# Reading a Nanobody Interface, One Mutation at a Time

The target is a transcriptional regulator of the HxlR family from Thermoactinomycetaceae; such proteins bind DNA through a winged-helix fold. The sequence used may be a single domain of it.

Target sequence: MNRCICPKFEAAIEVLAKKWTGLIIRVLMEKTCRFRDIREQIPQMSERMLAERLKELESNGILVRNVYPETPVRVEYELTDKGRSIEPILDEIQHWAERHL

The site combines a helix carrying Phe35, Arg36, Asp37, Glu40, Glu47 and Ala51, strands carrying Arg65, Val67, Arg74, Val75 and Tyr77, and loops with Lys31, Arg34 and the stretch from Pro69 to Val73. It is greasy in places and heavily charged in others.

The binder is a nanobody, numbered sequentially along its chain. Each round tests one or two mutations on the incumbent, the best design so far. All structures and binding effects here are computed; they are plausible, but nothing has been measured.

Starting binder: QVQLQESGGGLVQPGGSLRLSCAASGDNFDRYLMGWYRQAPGHQRELVAVKISPDSSYYTESVKGRFTISRDNARKMVYLQMNSLKPEDTAVYYCNAVDERRQGESEPDYAYWGQGTQVTVSS

The two are predicted to dock like this:
Amino acid sequence: MNRCICPKFEAAIEVLAKKWTGLIIRVLMEKTCRFRDIREQIPQMSERMLAERLKELESNGILVRNVYPETPVRVEYELTDKGRSIEPILDEIQHWAERHL
Amino acid sequence: QVQLQESGGGLVQPGGSLRLSCAASGDNFDRYLMGWYRQAPGHQRELVAVKISPDSSYYTESVKGRFTISRDNARKMVYLQMNSLKPEDTAVYYCNAVDERRQGESEPDYAYWGQGTQVTVSS
Repeated sequence: MNRCICPKFEAAIEVLAKKWTGLIIRVLMEKTCRFRDIREQIPQMSERMLAERLKELESNGILVRNVYPETPVRVEYELTDKGRSIEPILDEIQHWAERHL
Repeated sequence: QVQLQESGGGLVQPGGSLRLSCAASGDNFDRYLMGWYRQAPGHQRELVAVKISPDSSYYTESVKGRFTISRDNARKMVYLQMNSLKPEDTAVYYCNAVDERRQGESEPDYAYWGQGTQVTVSS
């Protein structure tokens, strides 16, 4: 077998290493946000890119899109327990960056 | 921007059915969160149903099992099938579109409304 990489690790990298994903998760660790609130924290990210990443993260169970029955409806994005468990990974990335970049 | 026009309201006997339609015009229909609200005289406008995703809808408790929301993105249409109608369903029904991408702490209400269609349930 020429392959040394675990399929689960490969799948994790395909999700976590996409541009903007780490920053979006960082923003949501601070608080539950509406779409525009996330966009304002990462102004270099396009609206289309944010929509795409949120959909991908939701489909991977990392966040949920909550729709509240208000007038008009209120939509918020919140990390799941699975999503919160990514924090130590992001912390280690931060530590590595501080040493090497 | 989106403009919304409701139709299909009318007078019906208790136990009857009606199908409301909402025609949308303008750009970006497929990204709007589409819903139906109603307002009876002397009451605040209340959410009836919202189409959350192709597989998920929210309904207020009083209409669960009786009303069905659907949408057709190709035709830019939203529907509300109302079965087993009761006198307490009497209200003006409004189609609503929310641009969630514009909602935030500084702009919490980014919604478009139709003019409404009257539904009256009486013997």

## Round 1: phenylalanine in place of Leu33

Leu33, in CDR1, rests against the target's Val73. The mutation keeps the position hydrophobic but adds an aromatic ring.

In the phenylalanine variant, recognition of the target is predicted to be intact, so the incumbent stays. Phe33 leans on Val75 instead. Binder Glu100 loses its salt bridge with Arg65, while Ile52 and Tyr58 gain packing. Perhaps these changes offset one another.

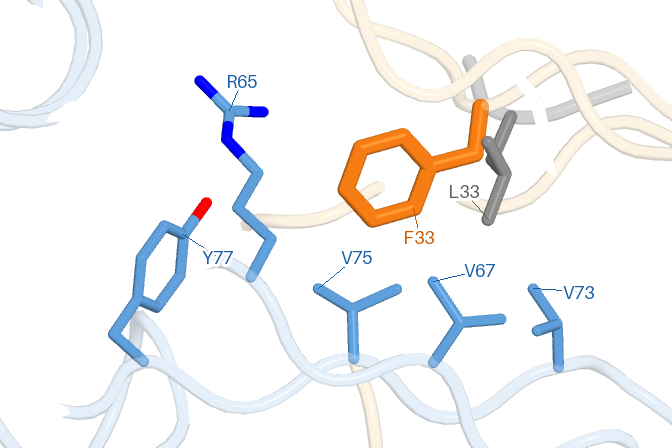
Phenylalanine (orange) in place of Leu33 (gray), with target residues Arg65, Val67, Val73, Val75 and Tyr77 in blue. Dashes in these pictures mark polar contacts in a single prediction; some don't hold up in repeat predictions, and the text doesn't count them.

## Round 2: glutamine in place of Glu100

Glu100, in CDR3, forms a salt bridge with the target's Arg65, packs against Val75 and hydrogen-bonds to Tyr77. Glutamine is similar in size but neutral.

The glutamine variant's predicted engagement with the target fades, and the incumbent stays. Gln100 keeps only the Tyr77 hydrogen bond. The likely reason is charge: a neutral side chain cannot form a salt bridge with Arg65.

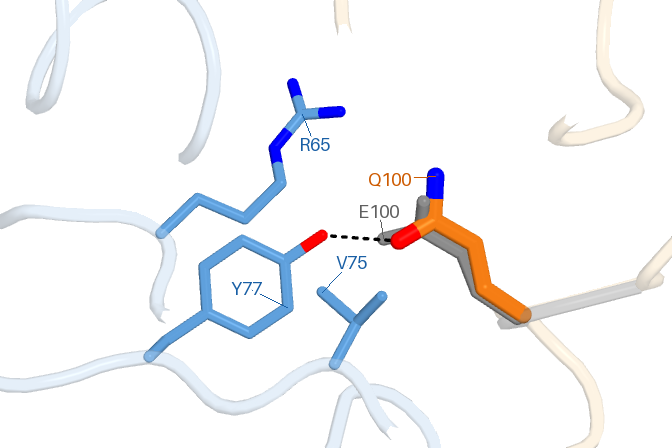
Glutamine in place of Glu100, near target residues Arg65, Val75 and Tyr77.

## Round 3: tyrosine in place of Leu33

Back to Leu33 and its contact with Val73. Tyrosine brings a ring plus a hydroxyl group.

The entry for tyrosine lists its predicted effect on binding as null; the incumbent stays. Tyr33 hydrogen-bonds to Arg65 and packs on Val75, but Leu47 lets go of Val73 and the backbone of Ile52 loses its hydrogen bond to Arg65. The new polar contact may simply pay for those losses.

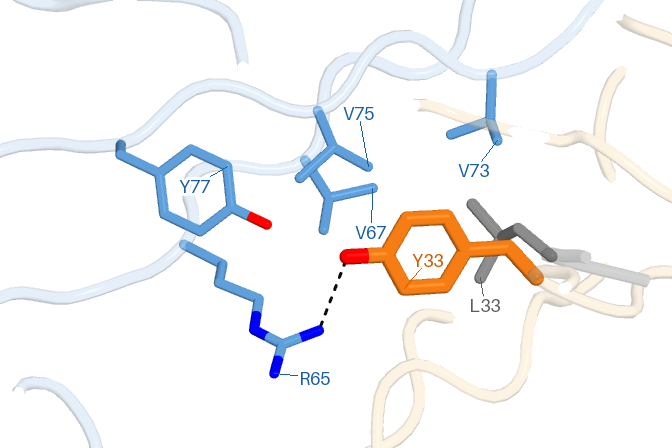
Tyrosine in place of Leu33, with target residues Arg65, Val67, Val73, Val75 and Tyr77.

## Round 4: proline in place of Gly104

Gly104, in CDR3, has no side chain and only grazes the target's Arg34, Arg36 and Asp37.

Here is the call for proline: predicted binding is down, and the incumbent stays. Pro104 grazes Arg34 alone. Glu105 gains a salt bridge with Arg34, yet Tyr37 loses its hydrogen bond to the backbone of Glu70 and Arg101 its packing on Glu47. Proline restricts the backbone, which may disturb the loop.

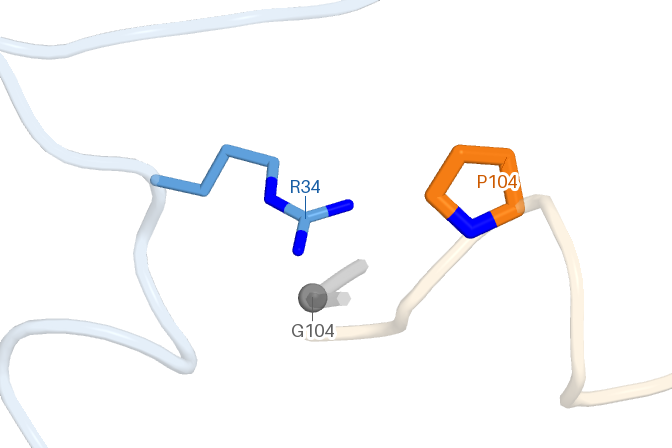
Proline in place of Gly104, with the old binder laid onto the new pose and target residue Arg34 shown.

## Round 5: glutamine in place of Arg101, valine in place of Gln103

Both positions are in CDR3. Arg101 packs on Phe35 and pairs its charge with Glu47. Gln103 packs on Arg34, shares a backbone-to-backbone hydrogen bond with Arg36, and hydrogen-bonds to the backbone of Val73.

For this pair, predicted binding to the target is lower, and the incumbent stays. Gln101 keeps Phe35 but not Glu47, and Val103 makes only glancing contacts. Lost charge and lost polarity are both plausible causes; the pair cannot separate them.

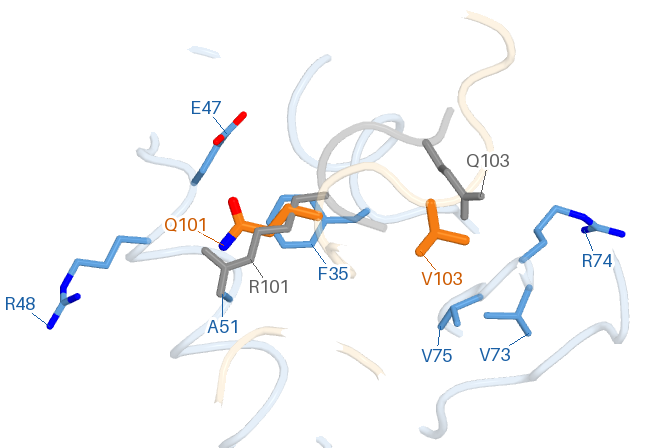
Glutamine in place of Arg101 and valine in place of Gln103, with target residues including Phe35, Glu47, Val73 and Arg74.

## Round 6: tyrosine in place of Gly104

Gly104 again, touching Arg34, Arg36 and Asp37 only lightly. Tyrosine puts a large aromatic side chain there.

In the tyrosine variant, recognition of the target is predicted to be poorer, and the incumbent stays. Tyr104 does pack on Arg36, and binder Tyr37 gains Pro72. The contacts therefore don't explain the drop, though sheer bulk may be a cost.

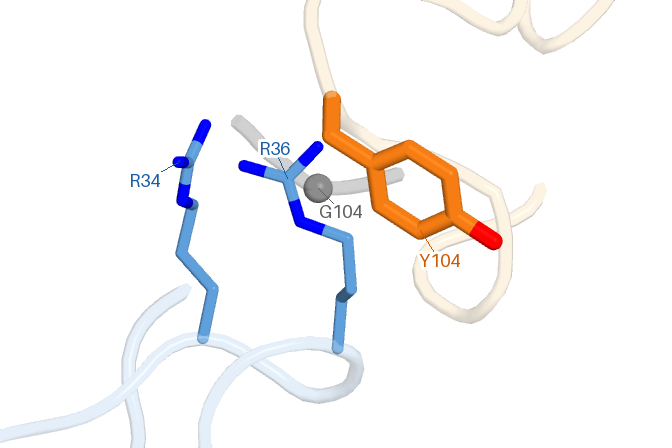
Tyrosine in place of Gly104, with the old binder laid onto the new pose and target residues Arg34 and Arg36 shown.

## Round 7: glutamate in place of Arg102

Arg102, in CDR3, lies near the target's Arg36 with little real contact. The mutation reverses its charge.

The glutamate variant's predicted engagement with the target intensifies, and it becomes the incumbent. Glu102 touches Arg36 just as lightly, and Leu33, Ile52 and Val98 each lose a contact. The listed contacts don't account for the gain; a plausible reason is that a negative charge suits Arg36 better than a positive one.

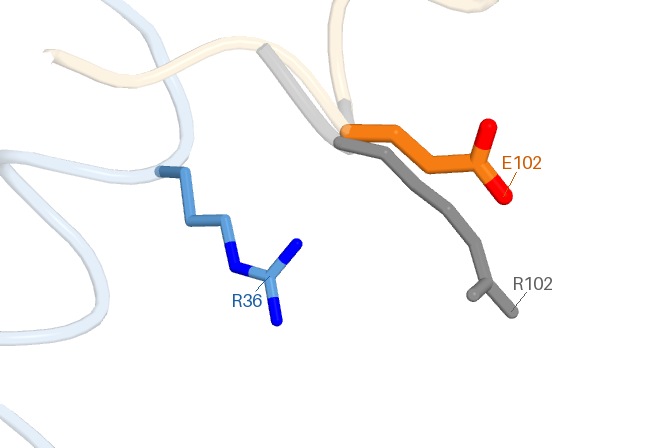
Glutamate in place of Arg102, beside target residue Arg36.

## Round 8: alanine in place of Leu33, arginine in place of Ser106

In the new incumbent, Leu33 sits lightly against Arg65, Val73 and Val75. Ser106, in CDR3, is just within reach of Glu40.

The entry for this pair lists its predicted effect on binding as unfavorable; the incumbent stays. Ala33 grazes only Val73, and Arg106 finds no lasting partner. Gains by Ile52 and Val98 don't compensate. Alanine's small size may leave the greasy patch poorly covered, but the two mutations came together.

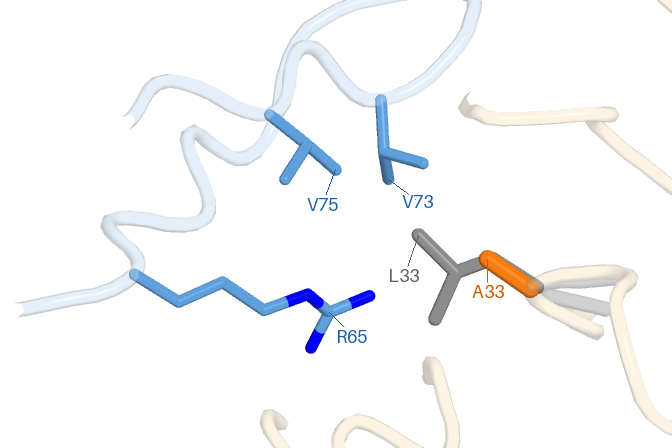
Alanine in place of Leu33, with target residues Arg65, Val73 and Val75.

## Round 9: alanine in place of Asp109

Asp109, late in CDR3, packs on the target's Pro72. Alanine removes its charge.

Here is the call for alanine: predicted binding is flat, and the incumbent stays. Ala109 still packs on Pro72, while Leu33 and Val98 regain Val73. In this context the aspartate's charge has no partner on the target, so its loss probably costs little.

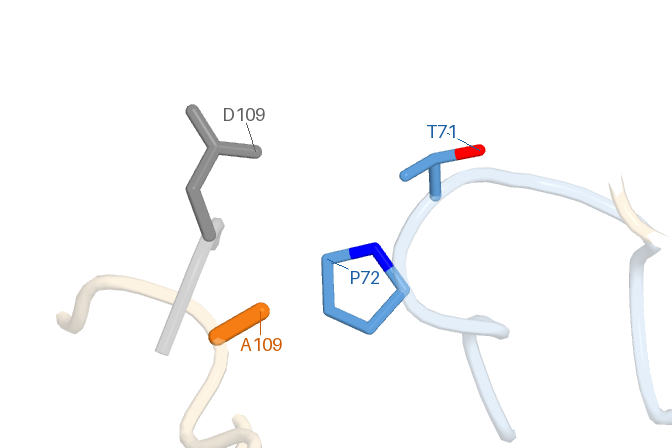
Alanine in place of Asp109, near target residues Thr71 and Pro72.

## Round 10: phenylalanine in place of Arg101

In the incumbent, Arg101 packs on Phe35 and Glu47, with no salt bridge now seen. Phenylalanine swaps charge for an aromatic ring.

For phenylalanine, predicted binding to the target is higher, and this variant becomes the incumbent. Phe101 keeps both contacts and adds Ala51. Asp109 also gains a salt bridge with Arg34. The likely reason is that an aromatic, hydrophobic side chain suits Phe35 and Ala51.

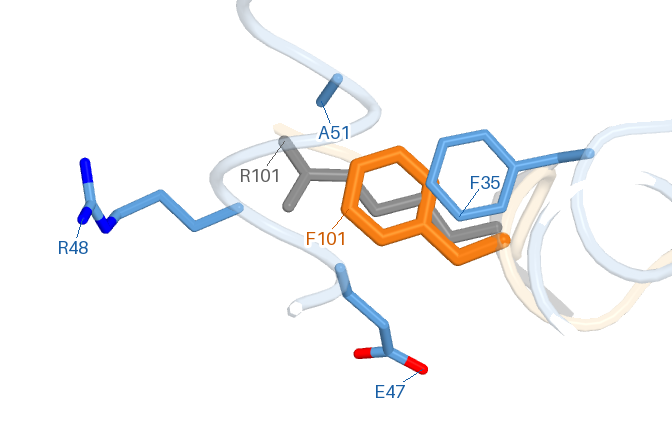
Phenylalanine in place of Arg101, with target residues Phe35, Glu47, Arg48 and Ala51.

## Round 11: asparagine in place of Tyr58

Tyr58, in CDR2, packs on the target's Pro69. Asparagine is smaller and more polar.

In the asparagine variant, recognition of the target is predicted to be intact, and the incumbent stays. Asn58 merely brushes Val67. Elsewhere, Val98 packs on Pro72 and Glu107 forms a salt bridge with Arg36, which may cover the loss.

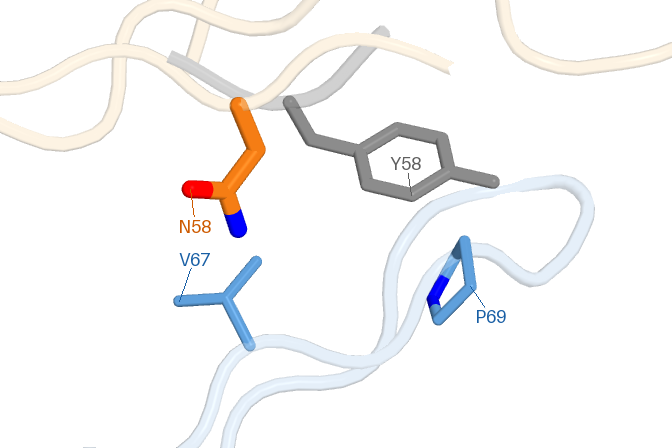
Asparagine in place of Tyr58, near target residues Val67 and Pro69.

## Round 12: aspartate in place of Glu102, threonine in place of Gly104

Glu102 now forms a salt bridge with Arg36 but sits close to Glu47, a like charge. Gly104 still makes only light contact.

The double variant's predicted engagement with the target intensifies, and it becomes the incumbent. Thr104 packs on Arg36 and hydrogen-bonds to Asp37. Asp102 gives up the Arg36 salt bridge, but Glu107 takes one up. Threonine's small polar side chain plausibly helps, though neither mutation is tested alone.

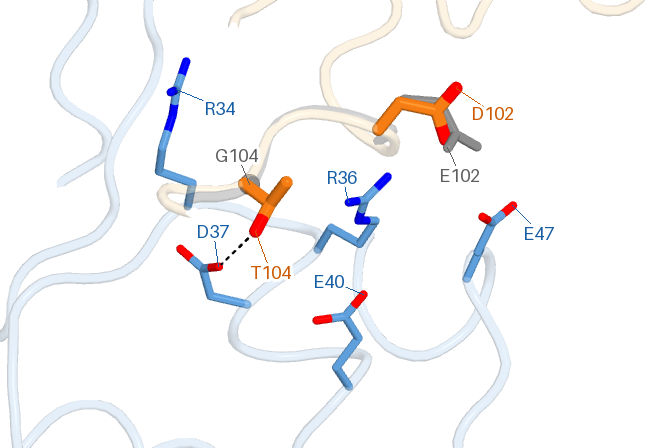
Aspartate in place of Glu102 and threonine in place of Gly104, with target residues Arg34, Arg36, Asp37, Glu40 and Glu47.

## Round 13: tyrosine in place of Val98, methionine in place of Phe101

Val98, in CDR3, lightly touches Pro72 and Val73. Phe101 packs on Phe35, Glu47 and Ala51.

The entry for this pair lists its predicted effect on binding as strongly unfavorable; the incumbent stays. Tyr98 gains packing on Pro72, Val73 and Val75, but Met101 drops Glu47, and Arg31 loses its salt bridge with that same residue. Lost aromaticity at 101 may matter, but the pair hides each mutation's share.

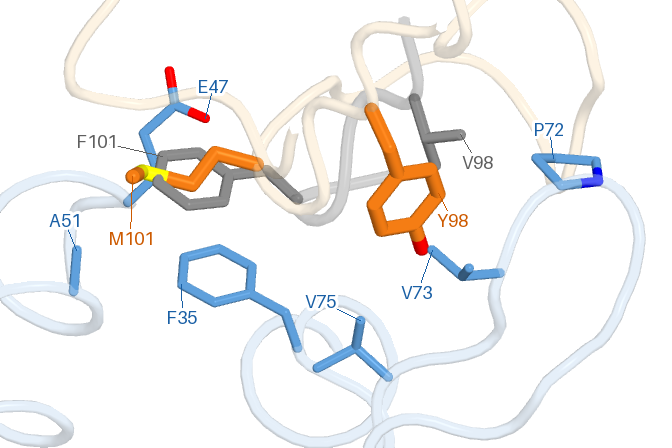
Tyrosine in place of Val98 and methionine in place of Phe101, with target residues Phe35, Glu47, Ala51, Pro72, Val73 and Val75.

## Round 14: glutamine in place of Thr104

Thr104 packs on Arg36 and hydrogen-bonds to Asp37. Glutamine is also polar, but longer.

Here is the call for glutamine: predicted binding is down, and the incumbent stays. Gln104 packs on and hydrogen-bonds to Arg36, but the Asp37 bond is gone, as is Glu107's salt bridge with Arg36. The longer side chain probably suits this spot less well.

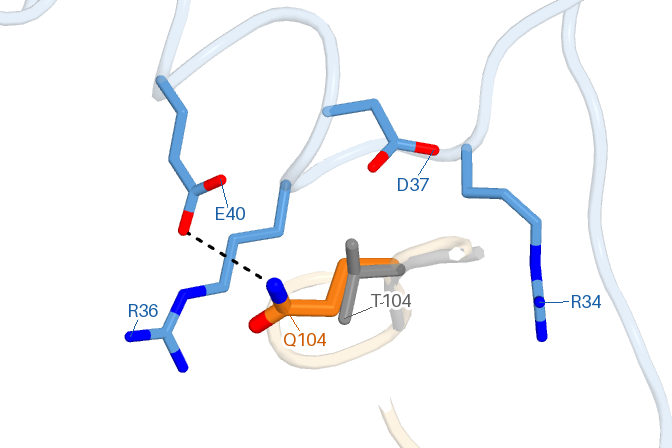
Glutamine in place of Thr104, with target residues Arg34, Arg36, Asp37 and Glu40.

## Round 15: glutamate in place of Arg31, asparagine in place of Asp109

Arg31, in CDR1, forms a salt bridge with Glu47. Asp109 forms one with Arg34 and packs on Pro72.

For this pair, predicted binding to the target is lower, and the incumbent stays. Glu31 now faces Glu47 with the same charge. Asn109 keeps Pro72 and a hydrogen bond to Arg34, without the salt bridge. Charge is the likely theme, with the blame unassigned.

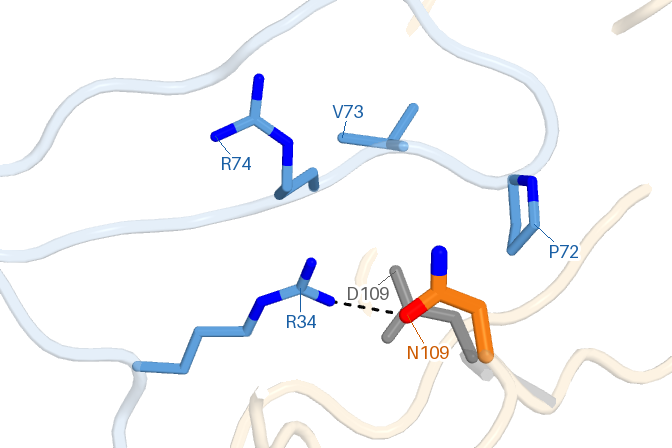
Asparagine in place of Asp109, with target residues Arg34, Pro72, Val73 and Arg74.

## Round 16: asparagine in place of Thr104, serine in place of Asp109

The starting contacts are familiar: Thr104 with Arg36 and Asp37, Asp109 with Arg34 and Pro72.

In this double variant, recognition of the target is predicted to be much poorer, and the incumbent stays. Asn104 keeps Arg36 but loses Asp37; Ser109 holds nothing steadily. Gln103 also loses its backbone-to-backbone hydrogen bond with Arg36. The loss of Asp109's charge may contribute, but the mutations are not separated.

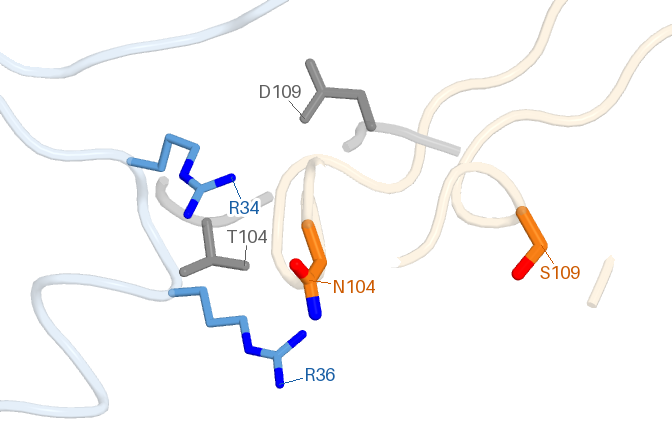
Asparagine in place of Thr104 and serine in place of Asp109, with the old binder laid onto the new pose and target residues Arg34 and Arg36 shown.

## Round 17: leucine in place of Phe101

Phe101 packs on Phe35, Glu47 and Ala51. Leucine remains hydrophobic but has no ring.

The leucine variant's predicted engagement with the target fades sharply, and the incumbent stays. Leu101 loses Ala51. Salt bridges from Arg31 to Glu47 and from Glu100 to Arg65 vanish too. Leucine's smaller, non-aromatic side chain probably fills this spot less well.

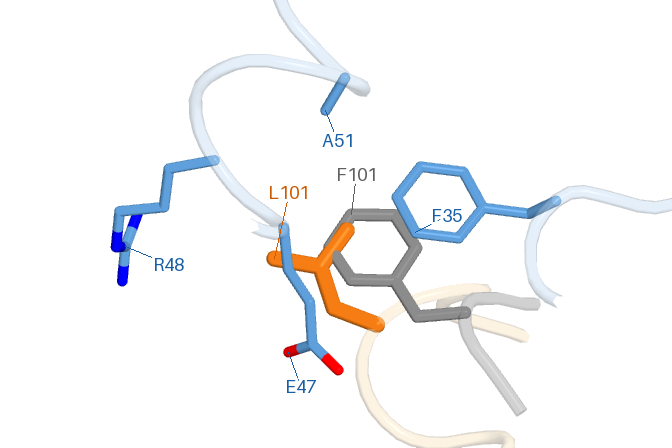
Leucine in place of Phe101, with target residues Phe35, Glu47, Arg48 and Ala51.

## The best design

The round 12 variant finishes as the overall best, predicted to bind far better than the start. It carries Phe101, Asp102 and Thr104.

Final binder: QVQLQESGGGLVQPGGSLRLSCAASGDNFDRYLMGWYRQAPGHQRELVAVKISPDSSYYTESVKGRFTISRDNARKMVYLQMNSLKPEDTAVYYCNAVDEFDQTESEPDYAYWGQGTQVTVSS

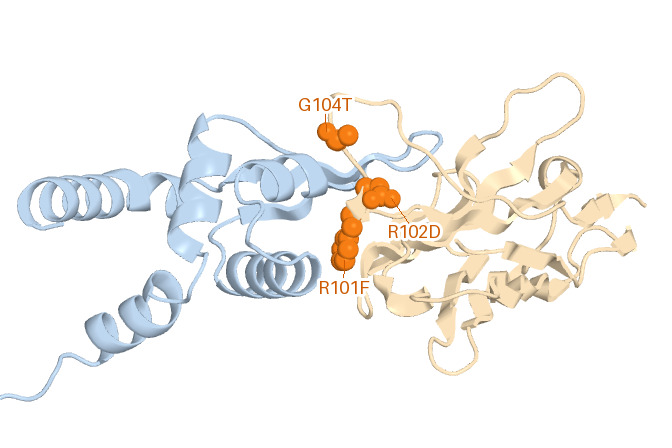
The whole final complex, with the target in pale blue, the binder in pale orange and the side chains that differ from the start as orange spheres.

## What this target wants from a binder

The predictions favor a CDR3 that does most of the work. Position 101 wants phenylalanine against Phe35, Glu47 and Ala51: it outranks arginine, and leucine falls far behind. Position 100 wants a negative charge for Arg65. Position 104 favors small, polar threonine, although it arrived alongside Asp102; proline, tyrosine and glutamine all fare worse. At 102, near Arg36, an acid is preferred to arginine.

Around this core, position 33 accepts leucine, phenylalanine or tyrosine, while alanine is doubtful. Position 58 tolerates change. Arg31 facing Glu47, Gln103 along the loop and Asp109 beside Arg34 look worth keeping, though the evidence comes mostly from paired mutations, and alanine at 109 was harmless before the Arg34 salt bridge formed.

Avoid neutralizing Glu100, trimming the ring at 101, or crowding position 104. Above all, don't judge a mutation by its new contacts alone: Tyr104 gained packing and still ranked lower.